Engineer: How does an antibody grip a surface where aromatic and aliphatic side chains lie among charged and polar ones? It has to cover the greasy parts without stranding polar groups away from water. Our target is a lipocalin-like domain-containing protein from Bacteroides, possibly just one domain of it.

Target: MNTIKTLLLLSFSILLFNCSDEEDKKTEKEFIFSASELKQTEWEGEFLYLTNGEIDSKGSIKIVFYTEKKGVCEYKFDYHIDPETISFEYEISDKFMYIDGPLPIHGNWIQQKYNGNSLEIADSKAAFTNSRMIKLTRVN

Starting antibody Fv: VH: QVQLVQSGAEVKKPGSSVKVSCKASGYKIHFHAISWVRQAPGQGLEWIGGIDPALGVTNYNAKFQGRVTITVDKSTTTAYMELSSLRSEDTAVYFCAREDMTVETSWIMVWGQGTTVTVSS VL: DIQMTQSPSSLSASVGDRVTITCKASQSIGNNLAWYQQKPGKAPKFLIYAASTLASGVPDRFSGSGSGTDFTLTISSLQPEDFATYFCQQYRGDPFTFGQGTKLEIK

Backbone model:
């Protein structure tokens, strides 16, 4: 039984960072990732495959966004002897991250969570039985 | 601005095929799914199918069983819908539409102007 | 397939009236409902998604409510430009399905 998540992507006009109070529910701001914020950041966490909303398999993943357009990731699932390393290009539009690279990372990803320590992105196709999710914690 | 501009009207004979184009502008086509919807004269709206341009994955309404192919050419930012084995009841205005989405769901947000397809003998 | 049934099929009202259009799903769709306005010879215009969230630029006189199977579009004070056909659409599951439409005529 999976929770349905709905994000309002195109109706937001401005995102502002406010240092005074993280729990202030009166603000309508959402934090949206950007290539300028992601460049030179390093992340580690989990790569999840979901079937009908339930976790089917899980792997480890590390991602480095080393420029505003390029990154590298290293991932390992149970069937791998050694981690796999792939390079990718990426592009961001609002809450979307398009990753142009080899599978499994290729695709259009939707921001689910983003702050200074956490980055979560998920597959953009809810109509399909299989989907992907990446949950990351900042390393640097 | 976001725009979807479709190809012109078509008159077709039964048994033939039609391929309607949908040129997207004002955004990067790989960020949003494209749906196709039709409206027969005096009738409601019927979803035909859609495509995720990033992965090339399609999803079709079973009613169009084996007769529809939806594609995208990212280099020209153009989506296509081809409907084969045309019948008179396929006479309709065909719309392409850009979806907005979450991980859970998607909905139609921006519509093309429509392409009239007339199937007559 | 999830069937969407609208009522009424048509209605006439005067400028300034409060108008209510309903939409019923054959099974629960949560809040996965959109509303569209369509004028003759034109493509549909997006009004509401998530049952109650107004699209950018839609006047405040439009509102949506409901969840599960029963949904309502309300126009609180009808204007001359609101003459159109209105469609609901579910996006809970494939295929996406639309109500048959409600034609709103202004006296």
């Amino acid at each position: 039984m999976n929770t349905i998540k709905t994000l309002l992507l195109l109706s937001f006009s401005i995102l502002l960072f406010n240092c005074s109070d993280e729990e202030d529910k009166k603000t309508e701001k959402e934090f949206i990732f950007s290539a300028s914020e992601l460049k030179q950041t390093e992340w580690e966490g989990e790569f999840l495959y979901l079937t009908n909303g339930e976790i089917d398999s899980k792997g480890s993943i590390k991602i480095v966004f080393y420029t505003e357009k390029k990154g590298v990731c290293e991932y390992k699932f149970d069937y791998h002897i050694d981690p796999e390393t792939i390079s990718f290009e990426y592009e961001i539009s609002d809450k979307f991250m398009y990753i142009d690279g080899p599978l499994p990372i290729h695709g259009n990803w939707i921001q689910q969570k983003y702050n200074g320590n956490s980055l979560e992105i998920a597959d953009s196709k809810a109509a399909f039985t299989n989907s992907r999710m990446i949950k990351l914690t900042r390393v640097n | 601005q976001v725009q979807l501009v479709q190809s012109g009207a078509e008159v077709k004979k039964p048994g033939s095929s039609v391929k309607v184009s949908c040129k997207a502008s004002g955004y990067k086509i790989h960020f949003h799914a494209i749906s196709w919807v039709r409206q027969a004269p005096g009738q409601g709206l019927e979803w035909i199918g859609g495509i995720d341009p990033a992965l090339g994955v399609t999803n079709y309404n079973a009613k169009f069983q084996g007769r529809v192919t939806i594609t995208v050419d990212k280099s020209t930012t153009t989506a296509y819908m081809e409907l084969s084995s045309l019948r008179s009841e396929d006479t309709a205005v065909y719309f392409c539409a850009r979806e907005d989405m979450t991980v859970e769901t998607s909905w139609i947000m921006v519509w093309g102007q429509g392409t009239t397809v007339t199937v007559s003998s | 397939d999830i069937q969407m049934t609208q009522s009424p099929s048509s209605l006439s009202a005067s400028v300034g009236d409060r108008v209510t259009i309903t939409c019923k799903a054959s099974q629960s769709i949560g809040n996965n409902l959109a509303w569209y306005q369509q004028k003759p010879g034109k493509a549909p215009k997006f009004l509401i998604y998530a049952a109650s969230t107004l699209a950018s630029g839609v006047p405040d006189r439009f509102s949506g409510s409901g969840s599960g199977t029963d949904f309502t579009l309300t126009i609180s004070s009808l204007q001359p430009e609101d003459f159109a056909t209105y469609f609901c659409q579910q996006y809970r599951g494939d295929p996406f399905t639309f109500g048959q439409g409600t034609k709103l005529e202004i006296k």

Analyst: All structures and binding changes here are computed predictions, with no laboratory measurement behind them. H: and L: mark the antibody's heavy and light chains, each numbered sequentially rather than by an antibody scheme. Residues without a prefix belong to the target.

Engineer: With the starting design as the incumbent, what do H:Asp100→Ile and H:Glu104→Ser do in CDR-H3?

Analyst: Predicted affinity decreases sharply. The original acids only graze Phe96 and Ala126, respectively, and the variant cannot be placed reliably on the target. Losing negative charge may matter, but neither mutation can be blamed individually.

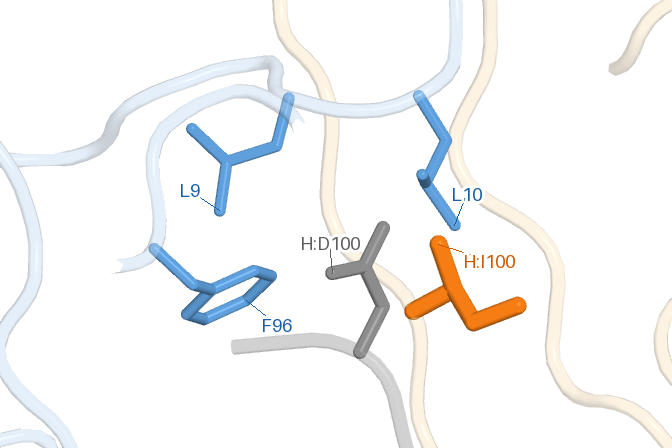
H:Asp100→Ile overlaid on the earlier pose, with the old side chain gray, the new one orange, and target Leu9, Leu10 and Phe96 blue. Dashes in these pictures mark polar contacts in a single prediction; the text goes by what most predictions agree on, which may be fewer bonds.

Engineer: What about H:His30→Gln in CDR-H1 with H:Thr105→Leu in CDR-H3?

Analyst: That pair comes out far behind in the prediction. H:His30 hydrogen-bonds to Glu91 and rests against Tyr98, while H:Thr105 has no consistent partner. Losing the histidine is a plausible cause, though the mutations come together and yield no dependable pose.

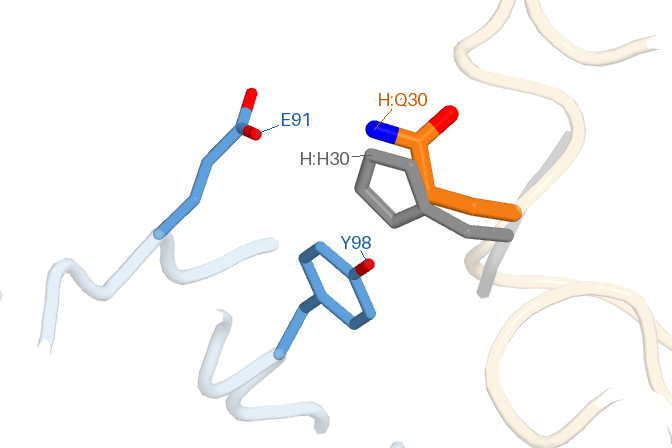
H:His30→Gln overlaid on the earlier pose, beside target Glu91 and Tyr98.

Engineer: And H:Val103→Leu in CDR-H3?

Analyst: It is predicted to be strongly deleterious. Valine nestles against Ile110, Gln112 and Ala122. Leucine branches farther from the backbone and may fit differently, but its placement is too uncertain to tell.

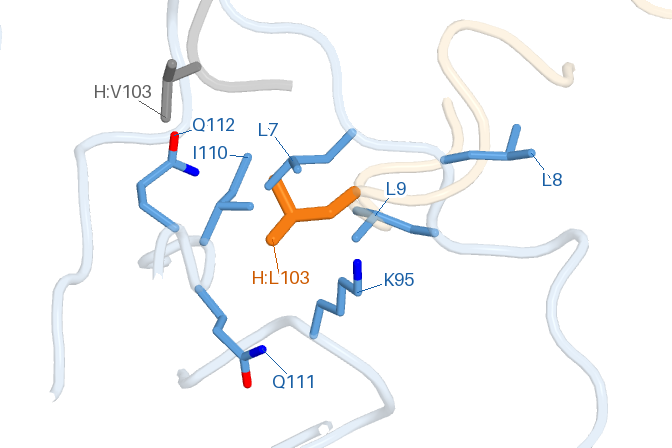
H:Val103→Leu overlaid on the earlier pose, near target Lys95, Ile110 and Gln112.

Engineer: How does H:Leu55→Ile in CDR-H2 fare alongside the framework mutation L:Tyr49→Arg?

Analyst: Predicted affinity decreases, so the starting design stays. H:Leu55 lies against His106 and Gly107, whereas L:Tyr49 makes no regular contact. Without a trustworthy pose, I cannot say whether the altered branching or the added charge is responsible.

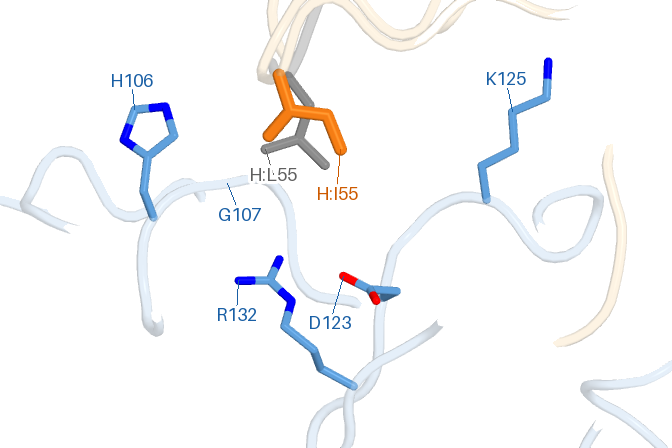
H:Leu55→Ile with target His106, Gly107, Asp123, Lys125 and Arg132.

Engineer: What happens with H:Met101→Ala and H:Glu104→Asp in CDR-H3?

Analyst: Predicted affinity increases greatly, and this becomes the incumbent. Methionine lies against Phe96, Ile110 and Ser124; with alanine, the backbone hydrogen-bonds to Lys95 instead. Glutamate merely brushes Ala126, while the shorter aspartate forms a salt bridge with Lys125. The pose shifts, so smaller side chains may let the loop settle where these polar bonds can form. The credit belongs to the pair.

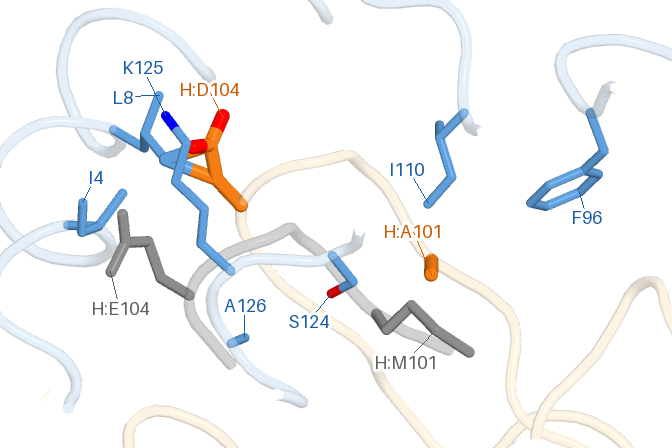
H:Met101→Ala and H:Glu104→Asp among target Phe96, Ile110, Ser124, Lys125 and Ala126.

Engineer: On that background, what does L:Arg92→Tyr do in CDR-L3?

Analyst: It falls far behind in the prediction. Arginine hydrogen-bonds to Thr6, and tyrosine finds no lasting partner. The antibody also moves: H:Asp52 and H:Val57 leave Phe128, and H:Val103 loses its backbone hydrogen bond with Lys125. The cost may therefore extend well beyond the mutated residue.

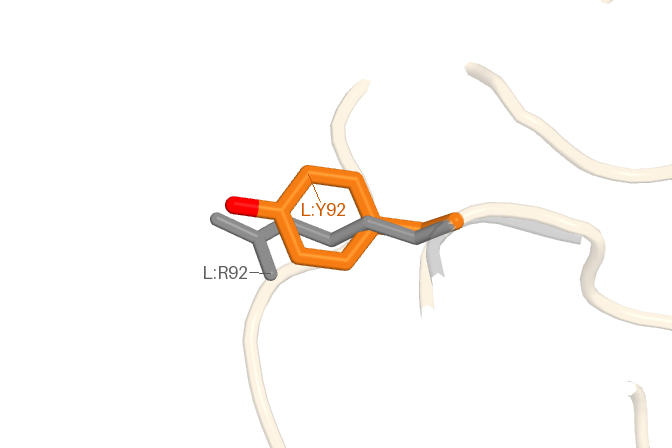
L:Arg92→Tyr with the old binder overlaid on the new pose and no target residue close enough to draw.

Engineer: And H:Met109→Asp in CDR-H3?

Analyst: It is predicted to be beneficial and joins H:Ala101 and H:Asp104 in the incumbent. Neither methionine nor aspartate consistently touches the target. The pose shifts, which suggests an indirect effect, but the contacts do not explain the gain.

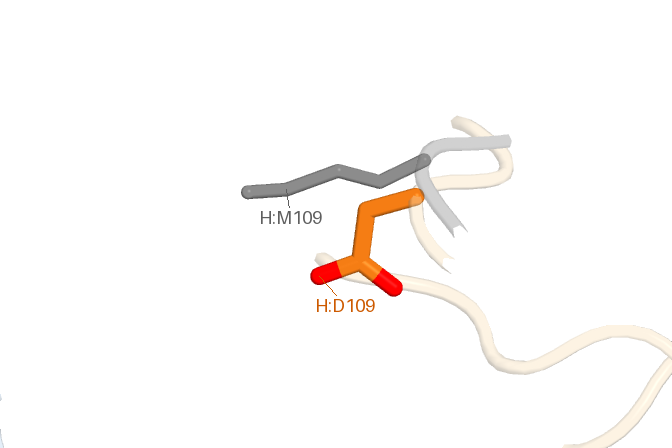
H:Met109→Asp, with no target residue close enough to draw.

Engineer: What does the round with H:Thr105→Ser show?

Analyst: The mutation is predicted to be neutral and is not kept. Threonine has no stable contact, and serine just skims Ser124. Framework residue H:Lys74 loses its hydrogen bond to Tyr98, which suggests that this bond is dispensable here.

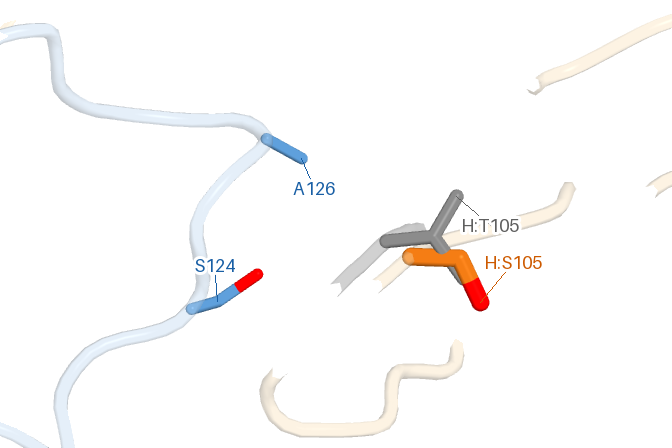
H:Thr105→Ser near target Ser124 and Ala126.

Engineer: How about H:Lys28→Tyr in CDR-H1?

Analyst: Predicted affinity decreases steeply. Lysine lies along Glu91 and forms a salt bridge with it. Uncharged tyrosine cannot replace that pairing, a likely reason for the loss, although the variant has no reliable pose to inspect.

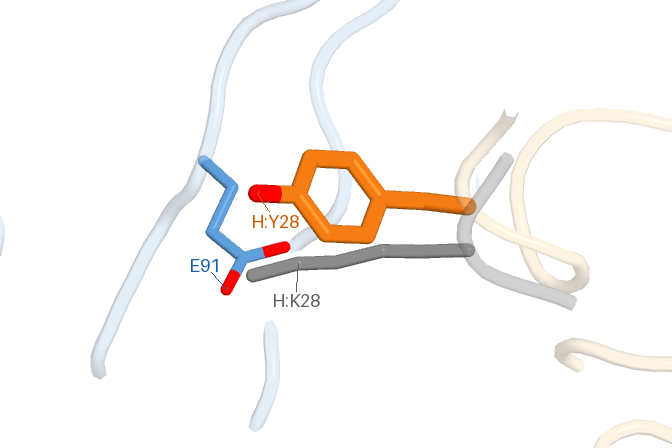
H:Lys28→Tyr beside target Glu91.

Engineer: Back in CDR-H3, what follows from H:Thr102→Arg?

Analyst: It is predicted to be highly deleterious. Both residues only graze Lys95, Ile110 and Ser124, but the pose changes. H:Val103 loses its contact with Ile110 and its backbone bond with Lys125, and H:Lys74 loses its bond to Tyr98. A long, positive side chain near the target's lysines may unsettle the loop.

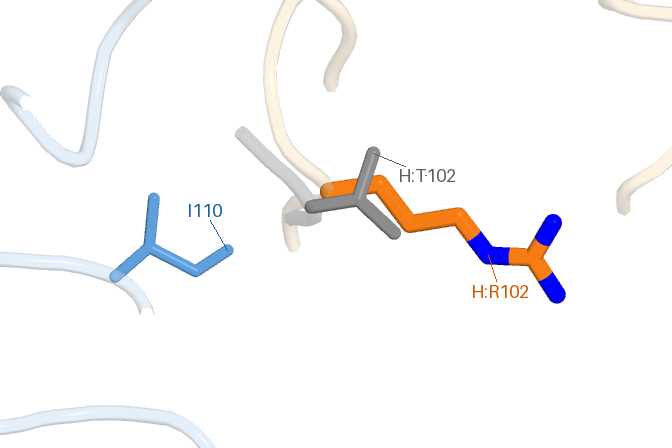
H:Thr102→Arg near target Ile110, with the old binder overlaid on the new pose.

Engineer: And next door, H:Ala101→Tyr?

Analyst: The prediction puts it far behind the incumbent. Tyrosine keeps the backbone bond to Lys95, adds a hydrogen bond to Asn108, and presses against Phe96, Ile110, Ser124 and Ala126. Those added contacts do not explain a loss, but the pose also shifts. Since methionine here belongs to a poorer design too, I infer that bulk keeps the loop from its preferred seating.

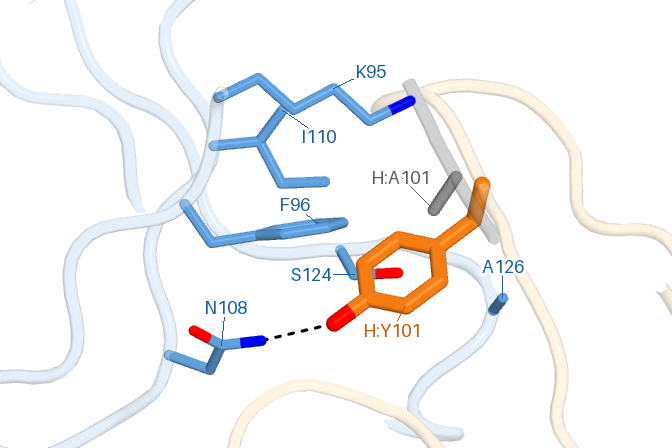
H:Ala101→Tyr among target Lys95, Phe96, Asn108, Ile110, Ser124 and Ala126.

Engineer: What does the same ring do in H:Val103→Tyr?

Analyst: Predicted affinity is about unchanged, so valine stays. Tyrosine retains Gln112 and Ala122, trades contact with Ile110 for contact with Lys125, and preserves the backbone-to-backbone hydrogen bond with Lys125. This position apparently has room for a larger residue.

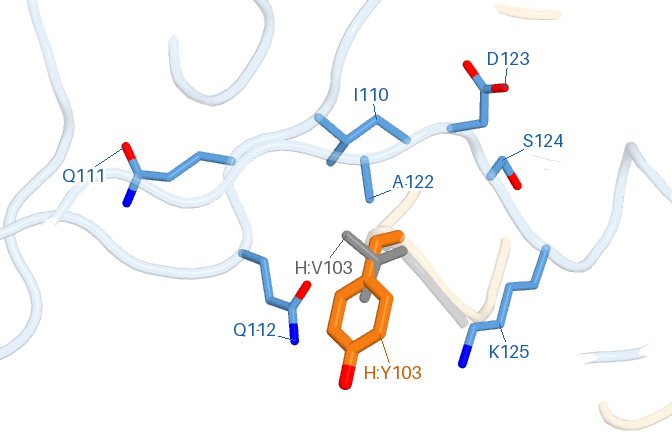
H:Val103→Tyr with target Ile110, Gln112, Ala122 and Lys125.

Engineer: What about H:His30→Phe?

Analyst: That is predicted to be deleterious. Phenylalanine still leans on Tyr98, but it has no ring nitrogen to hydrogen-bond with Glu91. Together with the earlier glutamine pair, this suggests that histidine suits the site by being both flat and polar.

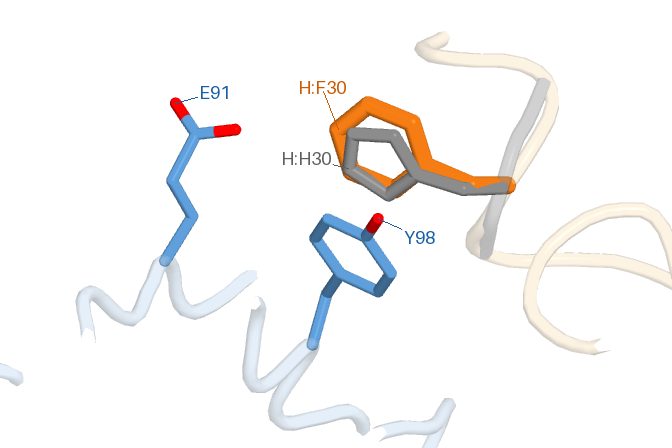
H:His30→Phe beside target Glu91 and Tyr98.

Engineer: How does H:Val103→Leu fare on the present incumbent?

Analyst: It comes out behind in the prediction. Leucine keeps Gln112 and Ala122 but loses Ile110, and its backbone bond moves from Lys125 to Ala126 as the pose shifts. Tyrosine is larger and also gives up Ile110 without penalty, so the altered backbone pairing is a likelier explanation than size.

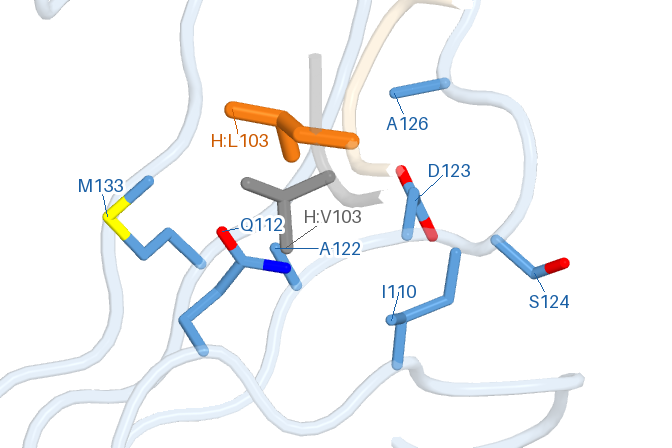
H:Val103→Leu with target Ile110, Gln112, Ala122 and Ala126.

Engineer: And H:Phe31→Leu in CDR-H1?

Analyst: There is a large decrease in predicted affinity. Phenylalanine spreads across Glu91, Ile92, Ser93, Phe96 and Tyr98, while its backbone hydrogen-bonds to Asn108. The leucine variant has no credible pose. Hydrophobicity alone probably cannot substitute for the broad, flat ring.

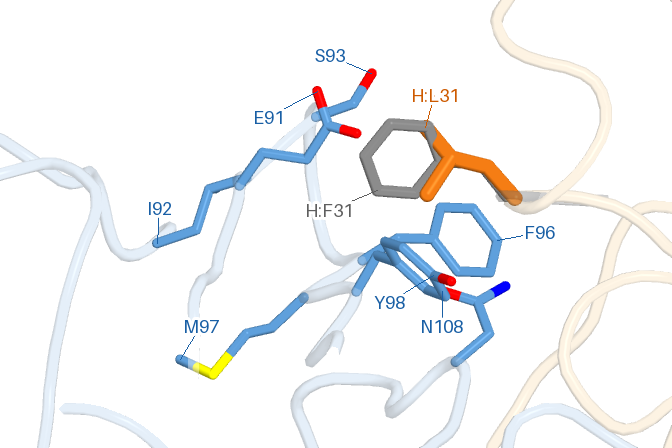
H:Phe31→Leu among target Glu91, Ile92, Ser93, Phe96, Tyr98 and Asn108.

Engineer: Which design is best overall?

Analyst: The one carrying H:Met101→Ala, H:Glu104→Asp and H:Met109→Asp. It comes out far ahead of the start in the prediction, with moderate confidence in its modelled interface.

Final design: VH: QVQLVQSGAEVKKPGSSVKVSCKASGYKIHFHAISWVRQAPGQGLEWIGGIDPALGVTNYNAKFQGRVTITVDKSTTTAYMELSSLRSEDTAVYFCAREDATVDTSWIDVWGQGTTVTVSS VL: DIQMTQSPSSLSASVGDRVTITCKASQSIGNNLAWYQQKPGKAPKFLIYAASTLASGVPDRFSGSGSGTDFTLTISSLQPEDFATYFCQQYRGDPFTFGQGTKLEIK

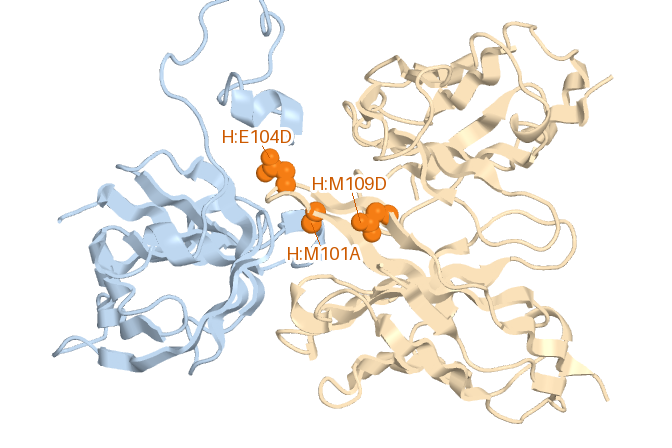
The final complex, with the target pale blue, the binder pale orange, and side chains that differ from the start as orange spheres.

Engineer: So what does this target want from a binder?

Analyst: In CDR-H1, the predictions favor a positive charge at H:28 facing Glu91, a hydrogen-bonding ring at H:30, and an aromatic face at H:31 over the strands bearing Phe96 and Tyr98. In CDR-H2, H:Ala54, H:Leu55 and H:Val57 provide nonpolar cover around His106, Gly107 and Phe128, though none is tested alone.

In CDR-H3, they favor a small residue at H:101, and a residue at H:103 that meets Gln112 and Ala122 while keeping its backbone paired with Lys125, as valine and tyrosine do. Acids suit this loop: in the final model H:Asp100 forms a salt bridge with Lys95 and H:Asp104 with Lys125, while H:Asp109 helps without a steady contact.

The predictions argue against bulk at H:101, arginine at H:102, leucine at H:31 or H:103, tyrosine at L:92, and removing the polar partners of Glu91. Above all, they seem to favor a well-seated CDR-H3 over one that simply touches more of the target.